The target is a helix-turn-helix transcriptional regulator from Actinomycetes, possibly just one domain of it.

Target sequence: MVIFRRLLGEVLRAQRIRQGRTLRQVSADARVSLGYISEIERGQKEASSELLAALCAALDVPLSEILSEVSDAVALEEAALAMQLEDVTLDTTAMEQPLPDAGPRSGDVVASAA

Starting antibody Fv (chains H: and L:, each numbered sequentially): VH: EVQLQESGAELVRPGTSVKMSCKAAGYTFTSYYMGWVKQRPGHGLEWIGDIYPRNGKTNYNEKFKGKATLTADTSSSTAYMQLSSLTSEDSALYYCARLTDDSLGAMDYWGQGTLVTVSA VL: DIVMTQSPASLSASVGETVTITCRASENIDTLLTWYQQKQGKSPQLLVYNADNLAEGVPSRFSGSGSGTQFSLKINSLQPEDFGSYYCQHDFLGTITFGTGTKLEIK

Co-folded model of the target and the binder:
């Protein structure tokens, strides 16, 4: 399952670290406690609209850029999940290779195959 | 390993200034705030202020604005504190300490302290 | 301005006893509370951060707890090296405040 608050936290943390900034500096600039920022970055709390705006302003990054990075991260996880489900389906299909006596399409039934 | 070595004891006259140093080793000096803490007998610990050596940004306790001036020299990995217009109230032990995000702003390593004695 | 008040101000105890020291914040600080130990004649040392996380190398007989405005440091089975002073601390938006301190003396 794709979890928005986790990916948002990761994007915000990566942006802060890329700028060489400490939690303490962002806390002072955003006027948000160190604890709240740490929990947001670790995906432990949801950022309110106001909190997110304050963090983006403190990082001097447009909200649209942050949301674009989160969108990319979400897309990657959705693609990975789709491939995981596809792999399970392929394994099921391989296990259902046509059985000799079951007729032409009974091999479509899920069966184990190596 | 992280080490903070402070300069030696100072015996100074009222109305003068003193400048003490804190030399850092064993970590990236520019990546951590360096804090300064005052301790007088019976008065516990008082935060004076801190400095981020990469860009020289400082935070001061309002009580010490005008009294303390914090600077850092990144080429020598040394933080400095100057105390001005000294009075007997400034006689204390002064620590430098490194602040870390890993412990949410806690001071994880401390110097040995610089004793300042203000005497007529 | 956040005020950090410790109690008791001083405490006498014997080796092997269990003691509890408290720190009260004037405002809700969630879990952003740090404990330091200062042995006689030595620099302070980080003991606990974020209310209940032991710093590296701190013996497990120490434990921190609390949230909001009320915090405790518990020392089980006191050892001779545990005597000294204990301070709590909070960092509010770049302003650091220490508690009033608790001196733990050998009985």
């Amino acid at each position: 399952m794709v979890i928005f608050r986790r990916l948002l936290g990761e994007v915000l943390r990566a942006q802060r670290i890329r700028q060489g900034r400490t939690l303490r500096q962002v806390s002072a600039d955003a006027r948000v406690s160190l604890g709240y920022i740490s929990e947001i970055e670790r995906g432990q709390k949801e950022a309110s609209s106001e909190l997110l705006a304050a963090l983006c302003a403190a990082l001097d990054v447009p909200l649209s850029e942050i949301l674009s990075e989160v969108s990319d991260a979400v897309a990657l996880e959705e693609a990975a999940l789709a491939m995981q489900l596809e792999d399970v389906t392929l394994d099921t299909t391989a296990m259902e290779q046509p059985l000799p006596d079951a007729g032409p399409r009974s091999g479509d039934v899920v069966a184990s195959a190596a | 390993e992280v080490q903070l070595q402070e300069s030696g004891a100072e015996l100074v006259r009222p109305g003068t200034s003193v400048k003490m140093s804190c030399k850092a080793a064993g970590y990236t000096f520019t990546s951590y705030y360096m804090g300064w803490v005052k301790q007088r007998p019976g008065h516990g610990l008082e935060w004076i202020g801190d400095i981020y050596p990469r860009n020289g940004k400082t935070n001061y306790n309002e009580k010490f604005k005008g009294k303390a001036t914090l600077t850092a020299d990144t080429s020598s990995s040394t933080a400095y504190m100057q105390l001005s217009s000294l009075t007997s109230e400034d006689s204390a032990l002064y620590y430098c300490a490194r602040l870390t995000d890993d412990s949410l702003g806690a001071m994880d390593y401390w110097g040995q302290g610089t004793l300042v004695t203000v005497s007529a | 301005d956040i005020v950090m008040t410790q109690s008791p101000a001083s405490l006498s105890a014997s080796v092997g006893e269990t003691v509890t020291i408290t720190c009260r914040a004037s405002e809700n600080i969630d879990t952003l509370l740090t404990w330091y130990q200062q042995k006689q004649g030595k620099s302070p040392q980080l003991l606990v951060y974020n209310a209940d996380n032991l710093a590296e190398g701190v013996p497990s007989r120490f434990s921190g707890s609390g949230s909001g405005t009320q915090f405790s440091l518990k020392i089980n089975s006191l050892q001779p090296e545990d005597f000294g002073s204990y301070y709590c601390q909070h960092d509010f938006l770049g302003t650091i405040t220490f508690g009033t301190g608790t001196k733990l003396e050998i009985k």

All structures and binding outcomes here are computed predictions, not measurements.

The L:L32T/L:D91L variant's predicted affinity sinks below that of the starting design, our current lead. L:Leu32 only grazes the target's Leu34 and Gly35, but L:Asp91 forms a salt bridge with target Arg24 and rests against Leu34. The variant has no reliable pose, so I can only infer that losing this charge pair is the greater cost.

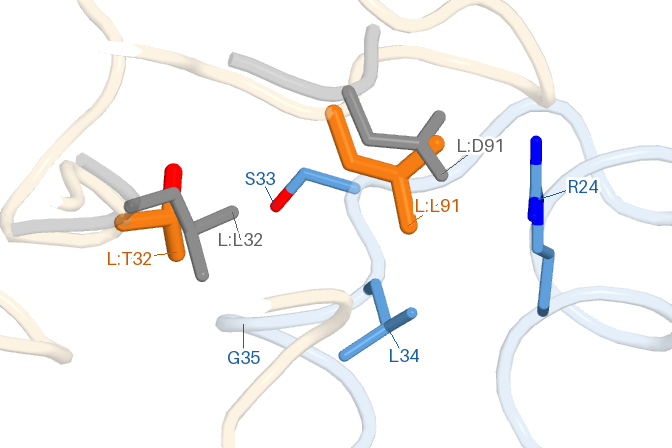
L:D91L and L:L32T near target Arg24, Ser33, Leu34 and Gly35, with old side chains gray, new ones orange and target residues blue. Dashes in these pictures mark polar contacts in a single prediction; the text goes by what most predictions agree on, which may be fewer bonds.

For binding to the target, L:L32F/L:L93W is predicted to be very harmful. L:Leu93 lies against Arg31 and Val32 in a target loop, and L:Leu32 sits just along from it on the target surface. Two aromatic rings may crowd this stretch, though the complex is too uncertain to show it.

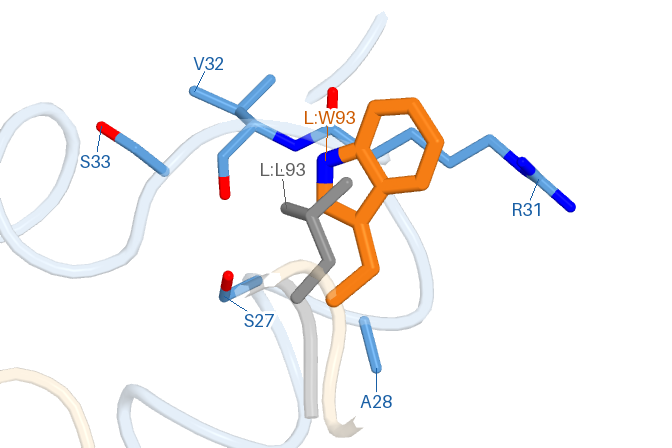
L:L93W beside target Ala28, Arg31 and Val32.

H:N59I/H:L99F is expected to impair binding severely. Both positions border the target's Arg24: H:Asn59 brushes it, and H:Leu99 in CDR-H3 packs against it. No dependable pose emerges, but a bulkier, greasier lining could leave the arginine poorly accommodated.

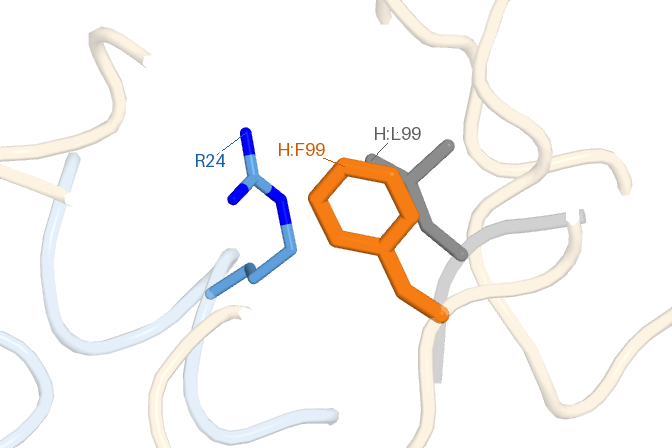
H:L99F next to target Arg24.

The H:Y33F/H:Y52A variant's computed affinity falls far below the current lead's. H:Tyr33 leans on the target's Arg24 and Gln25, while H:Tyr52 covers Thr22 and Gln25 and hydrogen-bonds to the Gly20 backbone. The first mutation removes a hydroxyl and the second a whole ring. I suspect the ring matters more, but the binding mode is unresolved.

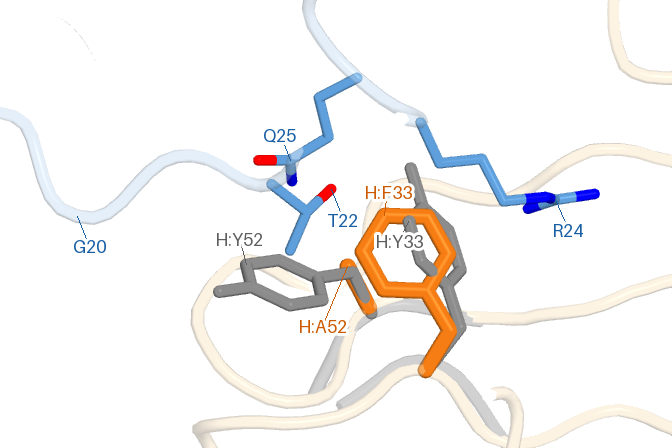
H:Y33F and H:Y52A, laid onto the earlier pose, with target Gly20, Thr22, Arg24 and Gln25.

L:L32E/L:D91Y is expected to do serious harm to binding. It adds an acid near the target's Leu34 and Gly35 while replacing the one that pairs with Arg24. The model cannot place this variant with confidence; plausibly, tyrosine is both too large and too neutral to stand in for L:Asp91.

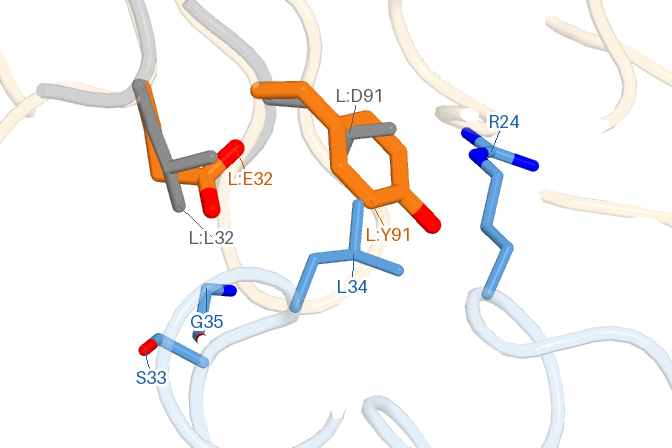
L:D91Y and L:L32E, laid onto the earlier pose, with target Arg24, Leu34 and Gly35.

H:R54S/H:L99R is predicted to weaken binding greatly. H:Arg54 makes only glancing contact with target Gly20, whereas the other mutation puts a positive charge where leucine meets Arg24. Repulsion is a reasonable guess, with no trustworthy structure to check it against.

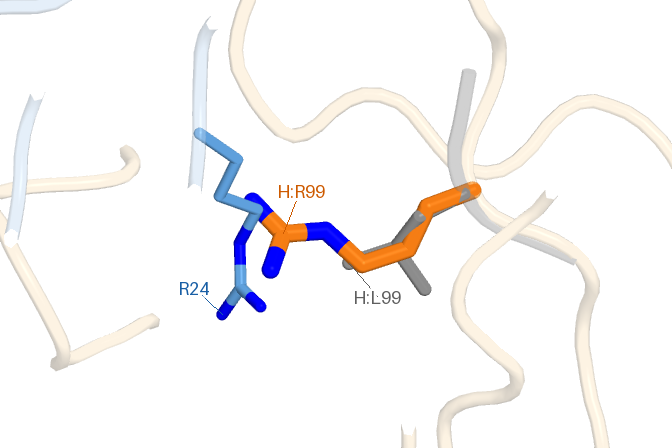
H:L99R, laid onto the earlier pose, beside target Arg24.

The H:Y52E/H:N59S variant's predicted affinity drops well below the current lead's. Glutamate cannot reproduce the flat surface that H:Tyr52 lays over the target's Thr22 and Gln25, and serine shortens a marginal neighbour of Arg24. The pose is again uncertain, but both variants lacking this tyrosine fare badly, which suggests its packing counts.

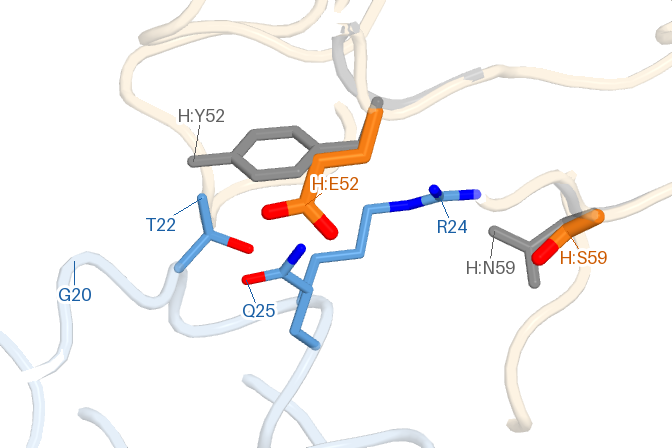
H:Y52E and H:N59S, laid onto the earlier pose, with target Gly20, Thr22, Arg24 and Gln25.

For binding, H:D101F/L:G94R is computed to be highly damaging. H:Asp101 forms a salt bridge with target Arg16, hydrogen-bonds to the Leu23 backbone and nestles against Thr22 and Leu23. Phenylalanine can make neither polar interaction. L:Gly94 hydrogen-bonds to Arg24 through its backbone, so an arginine there would bring like charges together. Either change could explain why no convincing complex appears.

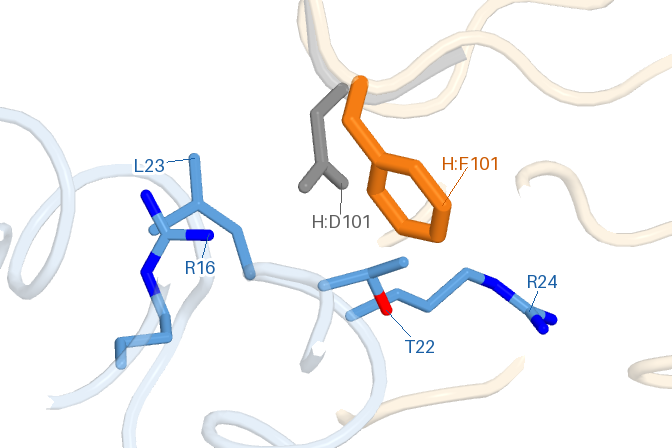
H:D101F, laid onto the earlier pose, with target Arg16, Thr22, Leu23 and Arg24.

H:S103L/L:L32D is predicted to improve binding, and it becomes the current lead. H:103 has no persistent target contact as either residue. L:Asp32, however, packs against the target's Ser33 and Leu34 and hydrogen-bonds to the backbone of Leu34 and Gly35, which leucine merely grazed. These two residues begin a helix, where free backbone NH groups suit a short carboxylate, so the aspartate is the likelier contributor. L:Asp30 also picks up a hydrogen bond and packing with Ser33, and L:Asp91 now packs against Arg24, although H:Tyr52 loses its bond to Gly20.

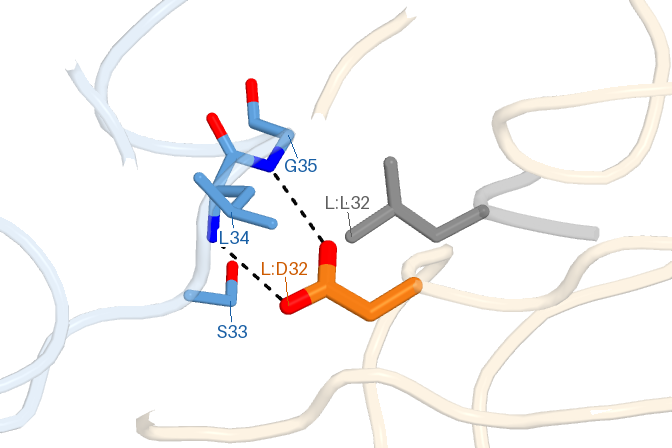
L:L32D beside target Ser33, Leu34 and Gly35.

The H:Y33E/L:G94A variant's modelled affinity rises above the current lead's, and both mutations are carried forward. H:Glu33 trades tyrosine's contact with target Gln25 for one with Thr22. It also adds a salt bridge to Arg24, which already pairs with H:Asp50 and L:Asp91, and L:Ala94 keeps the backbone bond to that arginine. H:Arg54 settles against Gly20, while the light chain loses packing around Ser33. The extra charge pair seems the best explanation, though the two mutations are not tested apart.

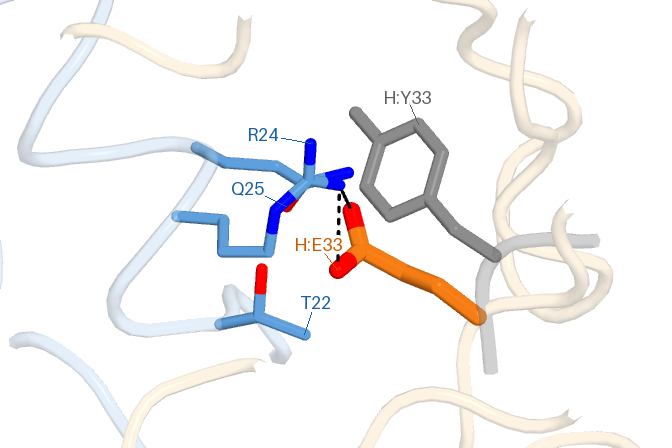
H:Y33E with target Thr22, Arg24 and Gln25.

For binding to the target, H:E33F/H:R54K is predicted to be harmful. H:Phe33 covers the target's Thr22, Arg24 and Gln25 but cannot form the salt bridge, and H:Lys54 scarcely reaches Gly20. L:Ala94 also loses its bond to Arg24. A new bond from H:Asp101 to the Arg24 backbone and renewed L:Phe92 packing on Ser33 apparently do not compensate. At H:33, charge seems worth more than surface.

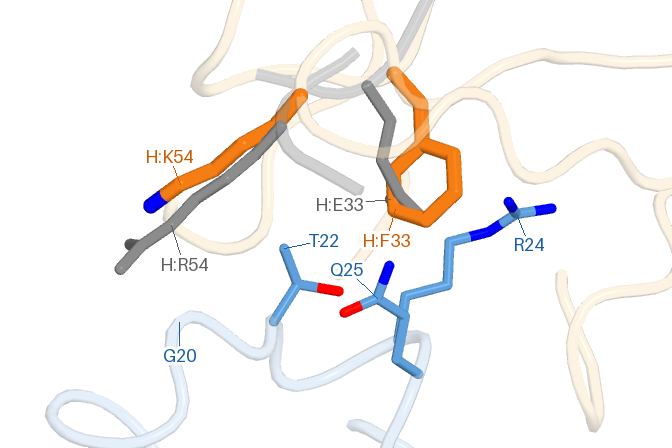
H:E33F and H:R54K with target Gly20, Thr22, Arg24 and Gln25.

H:D50Q/H:L99V is expected to impair binding badly. Glutamine removes the charge with which H:Asp50 holds the target's Arg24, and valine shortens the leucine lying against that same side chain. There is no credible pose to inspect, but the arginine would presumably lose electrostatic and packing support at once.

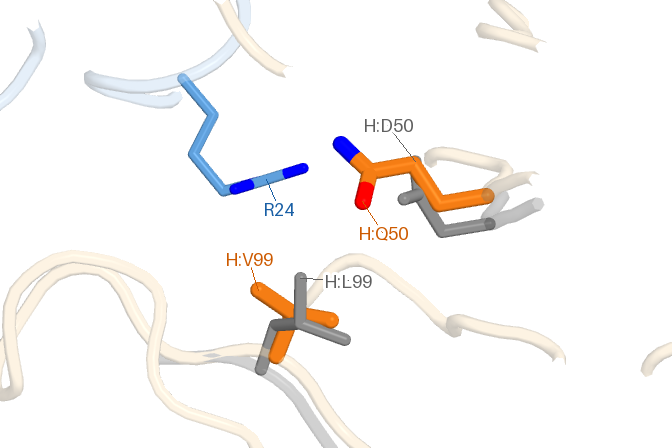
H:D50Q and H:L99V around target Arg24.

The H:L99P/L:A94V variant's computed affinity falls below the current lead's. H:Pro99 no longer holds contact with target Arg24, while L:Val94 keeps the backbone bond and adds packing against Arg24 and Ala28. H:Glu33 gains a hydrogen bond to Thr22 and H:Tyr52 engages Gly20 again, but L:Asp32 loses its bond to Gly35. With contacts moving both ways the cause is unclear, though losing the leucine or reshaping CDR-H3 with proline could outweigh the gains.

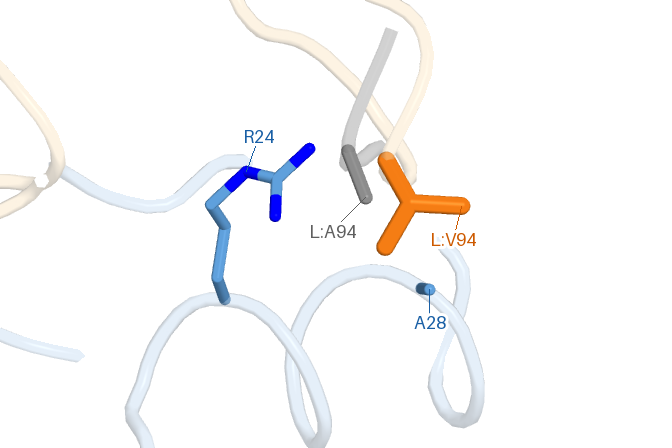
L:A94V beside target Arg24 and Ala28.

H:Y32S/H:T100S is predicted to benefit binding, and this variant takes over as the current lead. Neither position makes lasting contact with the target before or after, so direct contacts do not explain it. Elsewhere, H:Tyr52 recovers its bond to the Gly20 backbone, H:Leu104 meets Ser38, and L:Asp30 packs against Ser33 again. The smaller side chains may let the loops settle differently.

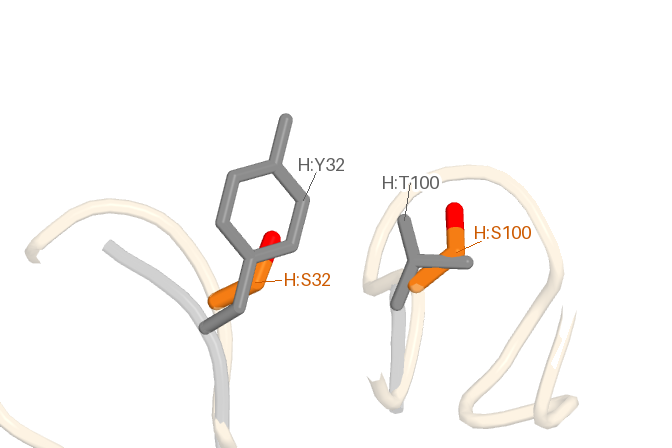
H:Y32S and H:T100S, with no target residue close enough to be drawn.

H:K57P/L:L93W is expected to impair binding. H:Lys57 lies against target Gln25, which proline hardly reaches. L:Trp93 keeps contact with Arg31 but exchanges Val32 for Ala28. Both variants carrying this tryptophan lose ground, hinting that leucine fits the loop better, although each has a second mutation that could be responsible.

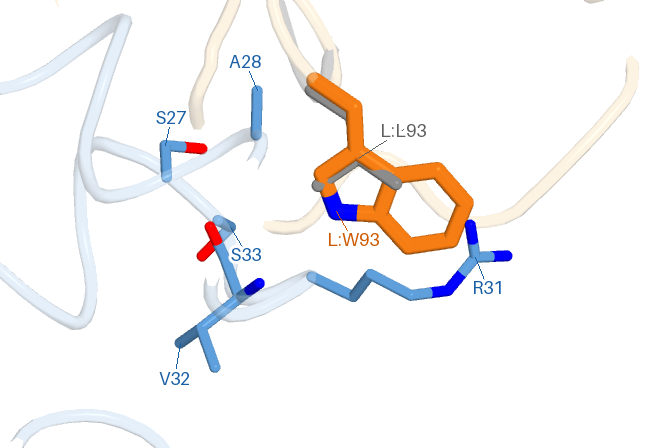
L:L93W with target Ala28, Arg31 and Val32.

The H:N59T/L:D91R variant's predicted affinity sinks far below the current lead's. H:Thr59 skims target Arg24 much as asparagine does. L:Arg91, by contrast, loses both the salt bridge and the packing with Arg24, keeping only a faint contact with Leu34. Charge reversal is the likely cause, consistent with the losses seen when leucine or tyrosine replaces this aspartate.

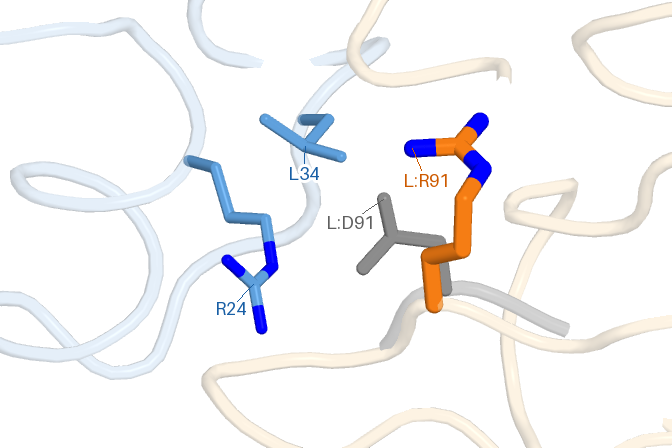
L:D91R with target Arg24 and Leu34.

For binding, H:E33Y/L:D32E is expected to be detrimental. H:Tyr33 returns to packing against the target's Arg24 and Gln25, giving up the salt bridge and the Thr22 contact. L:Glu32 hydrogen-bonds to Ser33 and the Gly35 backbone but loses its hold on Leu34. L:Asp30 also lets go of Ser33, and H:Leu104 shifts from Ser38 to Gly35. The missing charge pair may matter, and so may an acid one carbon too long for the start of the helix.

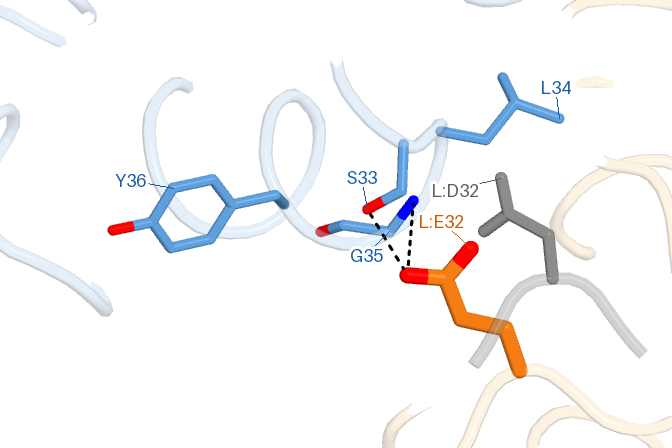
L:D32E with target Ser33, Leu34, Gly35 and Tyr36.

The best design overall therefore carries H:Y32S/H:Y33E/H:T100S/H:S103L/L:L32D/L:G94A. It is predicted to bind far better than the starting antibody, with moderate confidence in the modelled interface.

Final sequence: VH: EVQLQESGAELVRPGTSVKMSCKAAGYTFTSSEMGWVKQRPGHGLEWIGDIYPRNGKTNYNEKFKGKATLTADTSSSTAYMQLSSLTSEDSALYYCARLSDDLLGAMDYWGQGTLVTVSA VL: DIVMTQSPASLSASVGETVTITCRASENIDTDLTWYQQKQGKSPQLLVYNADNLAEGVPSRFSGSGSGTQFSLKINSLQPEDFGSYYCQHDFLATITFGTGTKLEIK

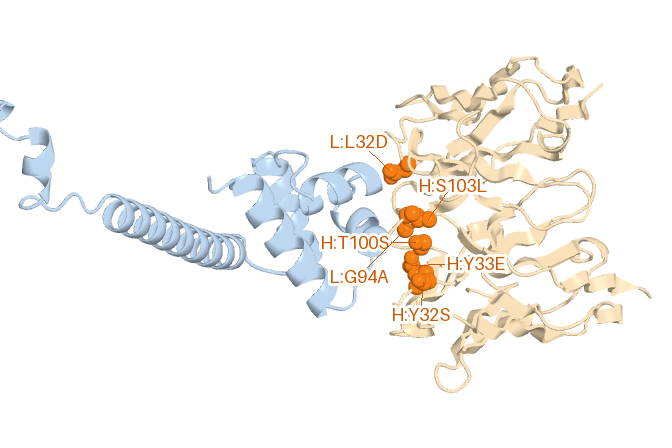
The final complex, with the target pale blue, the binder pale orange and side chains that differ from the start shown as orange spheres.

Above all, the predictions favor an acidic pocket around the target's Arg24. H:Glu33, H:Asp50 and L:Asp91 supply the salt bridges, H:Leu99 packs alongside, and a small residue at L:94 offers a backbone hydrogen bond. On one side, H:Asp101 pairs with Arg16 and binds the Leu23 backbone, while the aromatic H:Tyr52 covers Gly20, Thr22 and Gln25, flanked by the long side chains of H:Arg54 and H:Lys57. On the other, the models prefer a short acid at L:32 for the backbone of Leu34 and Gly35, with L:Asp30 at Ser33 and a leucine at L:93 against Arg31 and Val32. Serines at H:32 and H:100 may help indirectly.

The predictions argue against removing any of these acids, placing positive charge beside Arg24, replacing H:Tyr52 or H:Leu99, or putting tryptophan at L:93. Since every variant changes two residues, these preferences are inferences, best supported where several substitutions at one position agree.